The target is mitochondrial ATP synthase subunit s from Rhabditida.

Target sequence: MFARCLSPRLTTTMPCCSQAIRGNATLPSINLYSFRRRIAEKLSNKYNEARVHEIGPDLACLEWLMECGSTSVRMSDGQTITRQREMREYIPHALAEKPSSDRPLQIGDISYEKQWPNAPYTWIVDVDASDSAIANEGFTYLRDVRRIEKLKLNFCDYFGDEGLKFLAQGRPAQTLTDLEIVLNPCITDGSVYWLLKLKALRRAHFYFLPYVAHRQGFIRQLKIALPRCNVTFPEVDTIGFGYEDAKKTKRK

Starting minibinder sequence: MSPEEIKQAILRALLQRLVDLFRERDEVIKNAGKYSLEEYFRKLEEIHEELKRTYFQIMEVEAQ

Backbone model:
Amino acid sequence: MFARCLSPRLTTTMPCCSQAIRGNATLPSINLYSFRRRIAEKLSNKYNEARVHEIGPDLACLEWLMECGSTSVRMSDGQTITRQREMREYIPHALAEKPSSDRPLQIGDISYEKQWPNAPYTWIVDVDASDSAIANEGFTYLRDVRRIEKLKLNFCDYFGDEGLKFLAQGRPAQTLTDLEIVLNPCITDGSVYWLLKLKALRRAHFYFLPYVAHRQGFIRQLKIALPRCNVTFPEVDTIGFGYEDAKKTKRK
Amino acid sequence: MSPEEIKQAILRALLQRLVDLFRERDEVIKNAGKYSLEEYFRKLEEIHEELKRTYFQIMEVEAQ
Repeated sequence: MFARCLSPRLTTTMPCCSQAIRGNATLPSINLYSFRRRIAEKLSNKYNEARVHEIGPDLACLEWLMECGSTSVRMSDGQTITRQREMREYIPHALAEKPSSDRPLQIGDISYEKQWPNAPYTWIVDVDASDSAIANEGFTYLRDVRRIEKLKLNFCDYFGDEGLKFLAQGRPAQTLTDLEIVLNPCITDGSVYWLLKLKALRRAHFYFLPYVAHRQGFIRQLKIALPRCNVTFPEVDTIGFGYEDAKKTKRK
Repeated sequence: MSPEEIKQAILRALLQRLVDLFRERDEVIKNAGKYSLEEYFRKLEEIHEELKRTYFQIMEVEAQ
């Protein structure tokens, strides 16, 4: 909900950008990079189901991640993609080795193989999407990836609790073992509801999420639901902004 | 002051810096109409880069 003044970017909407586009003449060259990135963020985060069926969920997700400016994506064949040129070269190579009716994909789930017959033999394993333009709707691309294990989402301001909802509703809920979220102003206490559904988690690291008001409750709920998960959220023991000092911090 | 007390004082200052940067970010967003488009994105990008730098400083101090 955009009702909160202190968290105006929960939907990744930029009201003043819309006003500037409508009325304020030619955009300056210095700001053109930032402006183009924000437009690309909106376009790249739109889920393209036809593309997913064409090249499979993992390669479509790789496209989305790289278009949003992700730092790196490691594939199951050991290749690490860090540049868009590498991604554009990787995809045709991976598709040349995709399964056929004579050599079906062997991941132990017949309904997955029937749903995604064009999926190649490779899949996404580790993602560093730190400082990228990924947004809530774009997390739909993660729904059907085969076996993602690690996801780093540091310094992202375009997704919040809804993005984590989409993550929790897909296959990553059963495969993701490592999650890191640092410095996200859009995540709130409500995210815990989705995070506790990530049943494969073994390590979850959170740092300075200013709108998680009840950090100790957040940690406790995760540890109860995910007893094998090592949950770390260290800032809470030192200061109060975004983190509650329940006995000492009544200043508003 | 012991080395551990000095480390904790530095960490507290850096964490306060993160708090101040988030408050500055919120103020820029709240007052978006007072900036040209160029100034608005420049301010947000500067704050974002300062947030990242401060985080890495905290990680470096923690590793001591």

All structures and effects on binding described here are computed predictions, not measurements.

The first mutant of the binder is Glu49Gln + Glu62Lys, both on helix 2. Glu49 sits near the target's similarly charged Asp131, while Glu62 has no steady partner. The pair is predicted to bind better than the start and becomes the parent, the design on which further swaps are made. In a shifted pose, Gln49 grazes the target's Tyr33 and Lys62 forms a salt bridge with its Glu235. Removing a repulsion and adding an attraction could both contribute, though neither is tested alone.

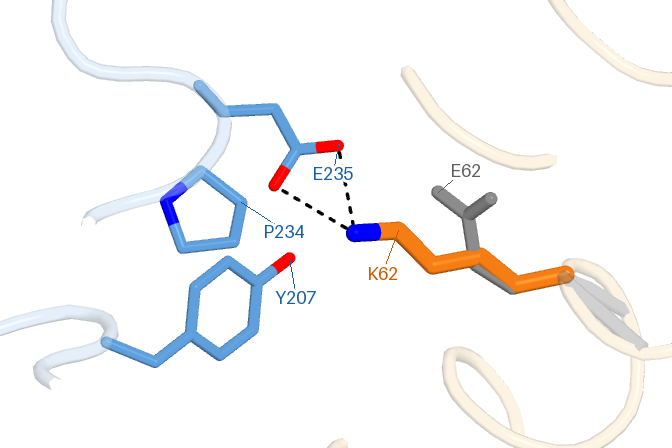
Glu62Lys near target Tyr207, Pro234 and Glu235, with the old binder overlaid on the new pose, the old side chain gray, the new one orange and target residues blue. Dashes in these pictures mark polar contacts in a single prediction; the text follows the consensus of the predictions, so the two can differ.

Val19Trp enlarges a helix 1 residue that rests against the target's Phe208, Gly240 and Phe241. This swap is expected to hurt, so the parent stays. The tryptophan reaches target Pro210, spreads along the loop from Val236 to Tyr243 and hydrogen-bonds to Thr238. However, the binder moves: its Phe22, Tyr55 and Lys62 lose target Phe241, Tyr207 and Glu235, respectively. In this parent, making room for the ring seems to cost more than it returns.

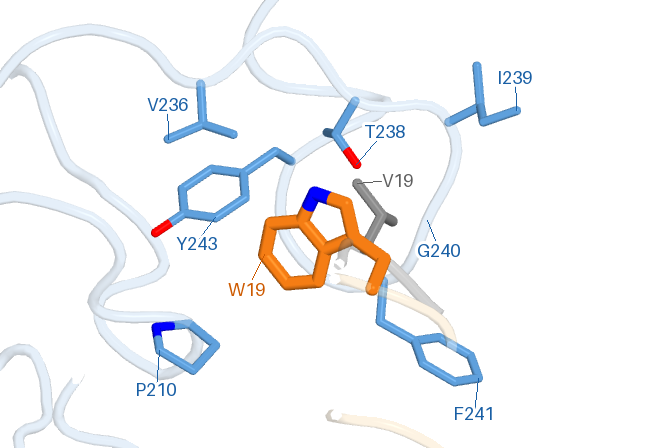
Val19Trp among target Pro210, Val236, Thr238, Phe241 and Tyr243.

Leu51Ile moves the branch point of a helix 2 side chain that only brushes the target's Leu183. The mutant is predicted to bind far worse than the parent. Ile51 has no steady target contact, and the pose shifts. Branching next to the backbone may disturb the helix or its packing, but so light a contact hardly explains the size of the loss.

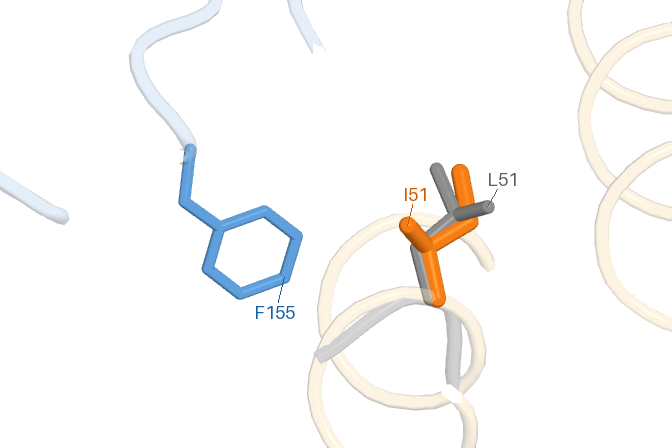
Leu51Ile near target Phe155, with the old binder overlaid on the new pose.

Farther along helix 2, Ile58Met replaces a residue in glancing contact with the target's Tyr207. It is predicted to diminish binding sharply and is dropped. Methionine settles more fully against Tyr207, but the binder shifts and its Lys62 loses the salt bridge to target Glu235. The longer side chain may push this end of the helix out of position.

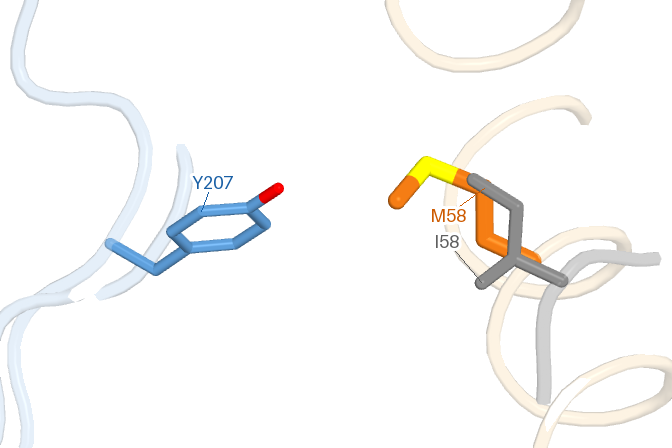
Ile58Met beside target Tyr207.

Arg23His + Lys52Phe changes a basic residue on each helix. Arg23 lies against target Phe241 and pairs with Glu244, while Lys52 lies against target Phe155 and pairs with Asp131. Together the swaps are expected to hurt badly, and neither is kept. The mutant cannot be placed reliably on the target. Lost charge pairing is a plausible cause, since histidine is mostly neutral and phenylalanine cannot form a salt bridge.

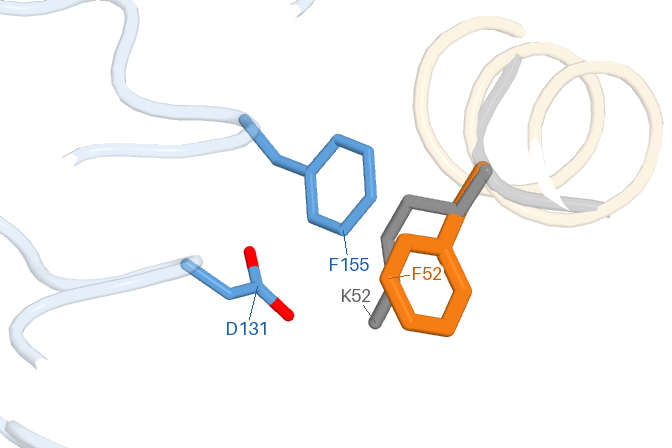
Lys52Phe near target Asp131 and Phe155, with the mutant overlaid on the parent's pose.

Val19Thr + Glu38Tyr + Phe41Trp + Tyr55Ile also spans both helices. Val19 meets target Phe208, Gly240 and Phe241, and Glu38 and Phe41 touch target Ile30 and Arg38, respectively. Tyr55 nestles among the target's Phe155, Val182, Leu183 and Tyr207. Predicted binding is much worse, leaving the parent in place. No dependable pose emerges. Adding polarity at 19 or removing the ring at 55 could weaken hydrophobic packing, though the bulkier residues at 38 and 41 may also matter.

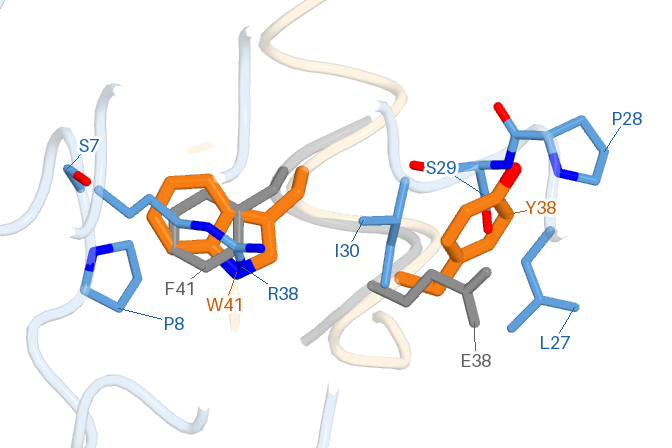
Phe41Trp and Glu38Tyr near target Pro28, Ser29, Ile30 and Arg38, with the mutant overlaid on the parent's pose.

In Val19Trp + Phe22Tyr + Gln57Arg + Met59Gln, the valine beside target Phe208, Gly240 and Phe241 changes again. Phe22 covers target Leu183, Pro185, Phe208, Pro210 and Phe241, Met59 leans on target Tyr207, and Gln57 has no steady partner. This combination is predicted to boost binding and becomes the parent. The pose shifts, with Trp19 against target Phe208, Pro210 and Tyr243. Tyr22 keeps the old ring's partners except Phe241, which the binder's Arg23 also loses. Neither Arg57 nor Gln59 holds a target contact. Since Val19Trp alone is expected to hurt, its value may depend on its neighbors, or the other swaps may outweigh its cost.

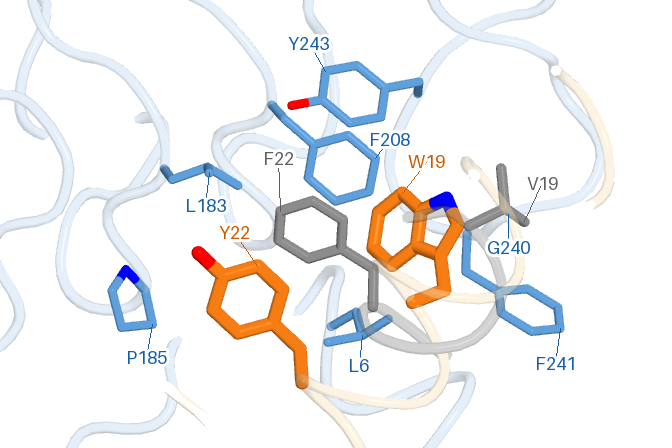
Phe22Tyr and Val19Trp with target Leu183, Pro185, Phe208, Phe241 and Tyr243.

His48Tyr alters a helix 2 residue that hydrogen-bonds to the target's Asp131 and Asp157 and rests on its Phe155. The mutant is predicted to bind far worse and is set aside. In a shifted pose, tyrosine still bonds to Asp131 and touches Phe155, but trades the bond to Asp157 for one to the Phe155 backbone. Histidine's compact ring, with two nitrogens, probably bridges the aspartates in a way the longer phenol cannot.

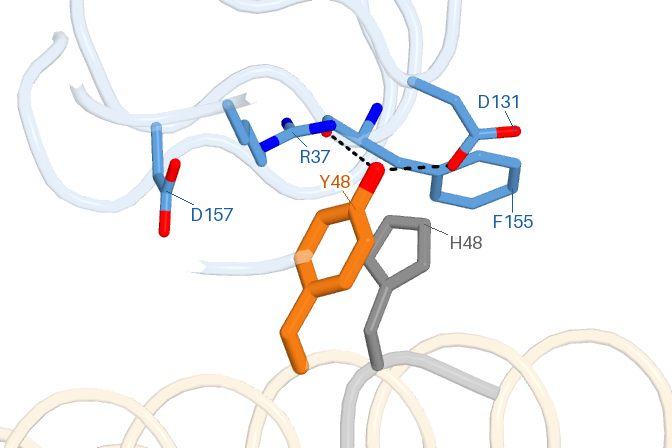
His48Tyr among target Arg37, Asp131, Phe155 and Asp157.

In Arg12Gln + Lys30Arg + Phe41Tyr + Lys52Arg, the outgoing Arg12 touches target Asp237, Lys30 touches target Phe2, and Phe41 meets target Ala20 and Arg38. Lys52 sits against target Asp131 and Phe155. The set is expected to hurt and is not carried forward. Arg52 preserves the lysine's contacts, including the salt bridge, but Gln12 only skims target Ile239, Arg30 has no steady partner and Tyr41 retains just Arg38. These losses may outweigh new contacts from the binder's Trp19 and Leu37 to target Ile239 and Cys16.

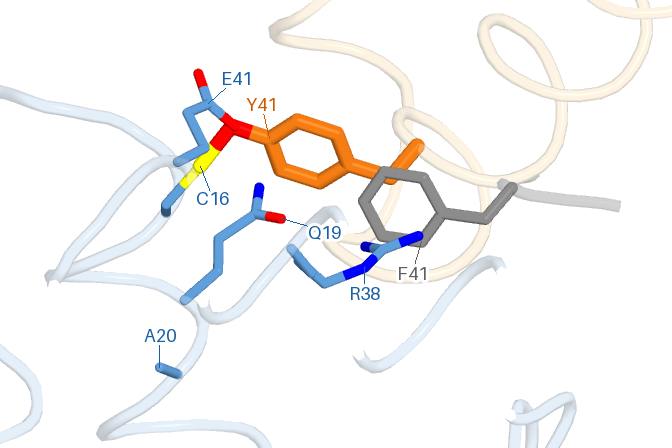
Phe41Tyr near target Cys16, Gln19, Ala20, Arg38 and Glu41.

Lys43Arg keeps the charge at a helix 2 position with no steady target contact. Predicted binding is about the same, and the parent retains lysine. Arginine finds no partner either, which probably explains the tolerance. As the pose shifts, the binder's Glu38 gains target Asn31 and its Trp19 loses target Tyr243.

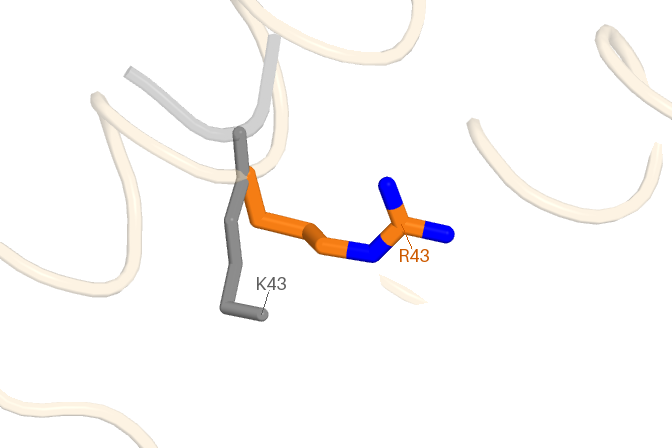
Lys43Arg, with no target residue close enough to draw.

Arg25Leu + Phe56Asn replaces a helix 1 arginine lying against target Pro185 and a helix 2 phenylalanine lying against target Phe155. The pair is predicted to diminish binding greatly and is discarded. Its placement is too uncertain for contacts to be read. Small, polar asparagine is probably a poor substitute for a ring beside Phe155, and leucine removes a positive charge that pairs with target Asp157 in the starting design. Either could contribute.

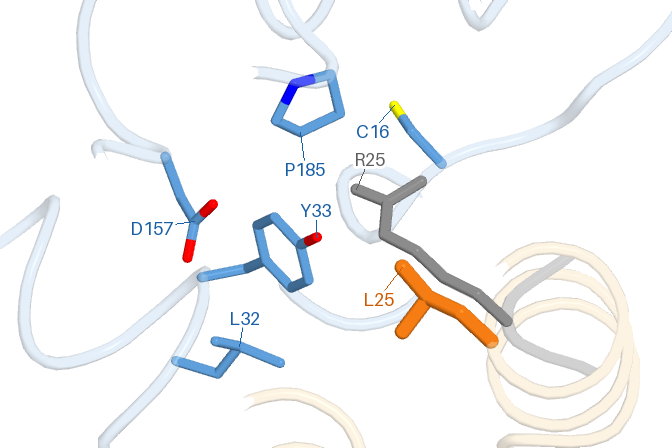
Arg25Leu near target Tyr33, Asp157 and Pro185.

Gln59Tyr puts a ring near the end of helix 2, where glutamine makes no lasting target contact. The swap is expected to hurt, so Gln59 stays. Tyrosine also fails to engage the target, and the shifted binder loses the contact between its Trp19 and target Tyr243. The neutral Lys43Arg mutant loses that too, so the contacts leave this outcome unexplained.

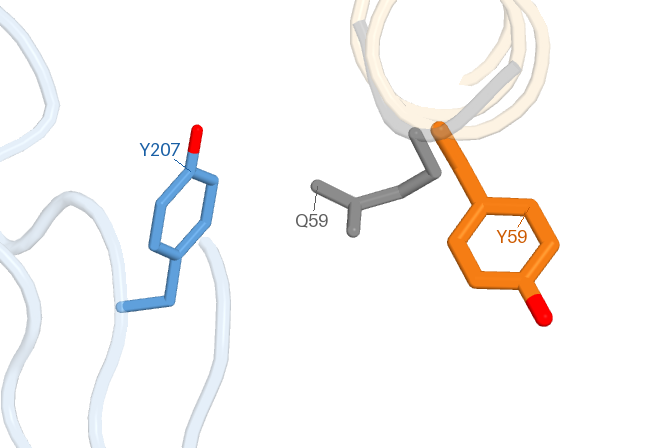
Gln59Tyr near target Tyr207.

Tyr22Glu + Leu51Met + Tyr55Phe + Lys62Ala involves the rings that flank the target's Leu183. Tyr22 also covers target Pro185, Phe208 and Pro210, and Tyr55 meets target Phe155, Val182 and Tyr207. In this parent, Leu51 and Lys62 merely brush target Leu183 and Tyr207, respectively. The mutant is predicted to bind much worse and is dropped. It has no reliable bound pose. A charged glutamate on a hydrophobic patch is the likeliest cause, although no mutant isolates it.

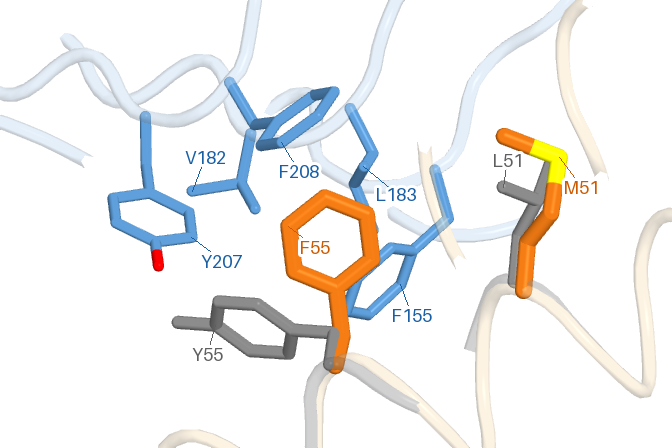
Tyr55Phe and Leu51Met near target Phe155, Val182, Leu183, Tyr207 and Phe208, with the mutant overlaid on the parent's pose.

His48Tyr + Gln59Arg changes the histidine that links target Asp131 and Asp157 beside Phe155, along with a glutamine that has no steady partner. A large loss of binding is predicted, and the parent stands. Tyr48 lies against target Arg37, Asp131, Phe155 and Asp157 and bonds to Asp131 and the Phe155 backbone, while Arg59 remains unengaged. Both His48Tyr mutants lack the hydrogen bond to Asp157, suggesting that extra packing cannot replace it.

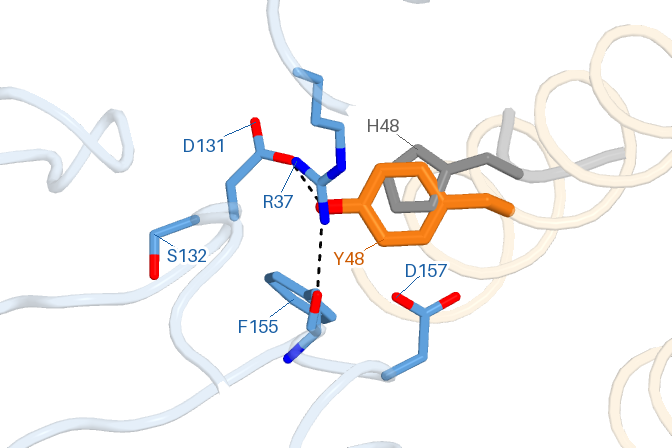
His48Tyr with target Arg37, Asp131, Ser132, Phe155 and Asp157.

Leu15Phe + Tyr22Trp + Asp26Phe + Glu38Asn mainly reshapes helix 1. Leu15 touches target Phe208 and Val236, Tyr22 covers target Leu183, Pro185, Phe208 and Pro210, Asp26 hydrogen-bonds to target Tyr211, and Glu38 grazes target Ile30. These swaps are expected to hurt severely, and none is kept. Phe15 trades Phe208 for target Ile239, and Trp22 loses Leu183. Phe26 meets target Met14 and Tyr211 without the hydrogen bond, while Asn38 touches target Asn31. The larger rings may together spoil the fit around Phe208, even though the binder's Leu51 now sits more firmly on Leu183.

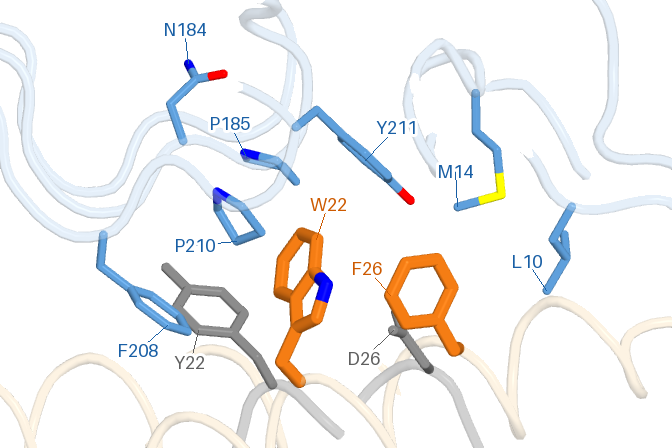
Tyr22Trp and Asp26Phe near target Met14, Pro185, Phe208, Pro210 and Tyr211.

Leu11Ile changes the branching of a helix 1 residue with no steady target contact. It is predicted to boost binding and is carried forward. Ile11 also stays clear of the target, but the binder's Leu15 gains target Glu235 while its Trp19 loses target Tyr243. The effect is presumably indirect, perhaps through packing within the binder; the contacts do not settle it.

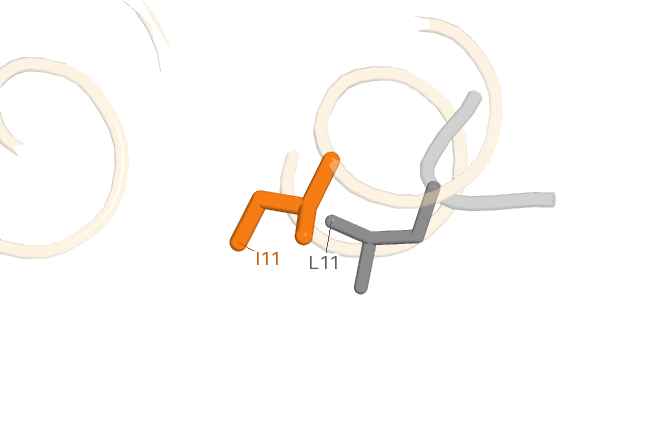
Leu11Ile, with no target residue near enough to show.

The best design overall is Leu11Ile + Val19Trp + Phe22Tyr + Glu49Gln + Gln57Arg + Met59Gln + Glu62Lys. It is predicted to bind far better than the start, with a confidently modelled interface.

Final sequence: MSPEEIKQAIIRALLQRLWDLYRERDEVIKNAGKYSLEEYFRKLEEIHQELKRTYFRIQEVKAQ

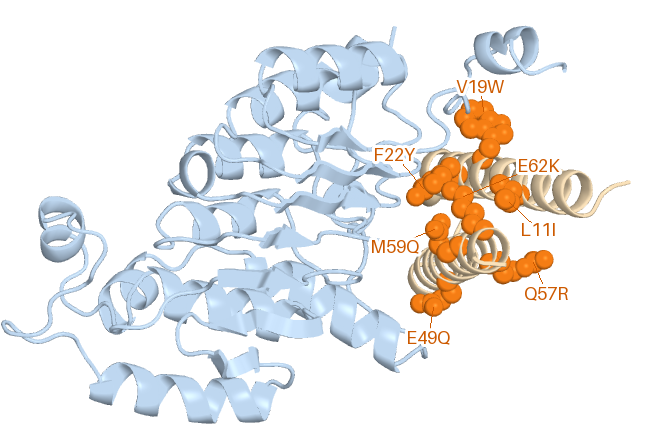
The final complex, with the target pale blue, the binder pale orange and side chains that differ from the start as orange spheres.

The predictions favor a binder that covers the target's hydrophobic surface around Leu183 and Phe208. On helix 1, that means leucines at 15 and 18 and a ring the size of phenylalanine or tyrosine at 22. Trp19 reaches target Phe208 and the loop around Phe241, but is favored only alongside its companion swaps. The long side chains of Arg23 and Arg25 rest on target Phe241 and Pro185, and Asp26 supplies a hydrogen bond to target Tyr211. On helix 2, the aromatic Tyr55 and Phe56 cover target Phe155, while Tyr40 and Phe41 meet the target near Cys16 and Arg38.

Near the target's acidic residues, the predictions favor histidine at binder position 48 to bridge Asp131 and Asp157, a positive side chain at 52 to pair with Asp131, and a neutral residue at 49 together with lysine at 62, facing Glu235. They disfavor tyrosine at 48, as well as combinations that put a charge at 22, crowd helix 1 with larger rings, or remove the charge at 52 or the rings at 55 or 56. Positions with little target contact also need care: Leu51Ile, Ile58Met and Gln59Tyr are each predicted to diminish binding.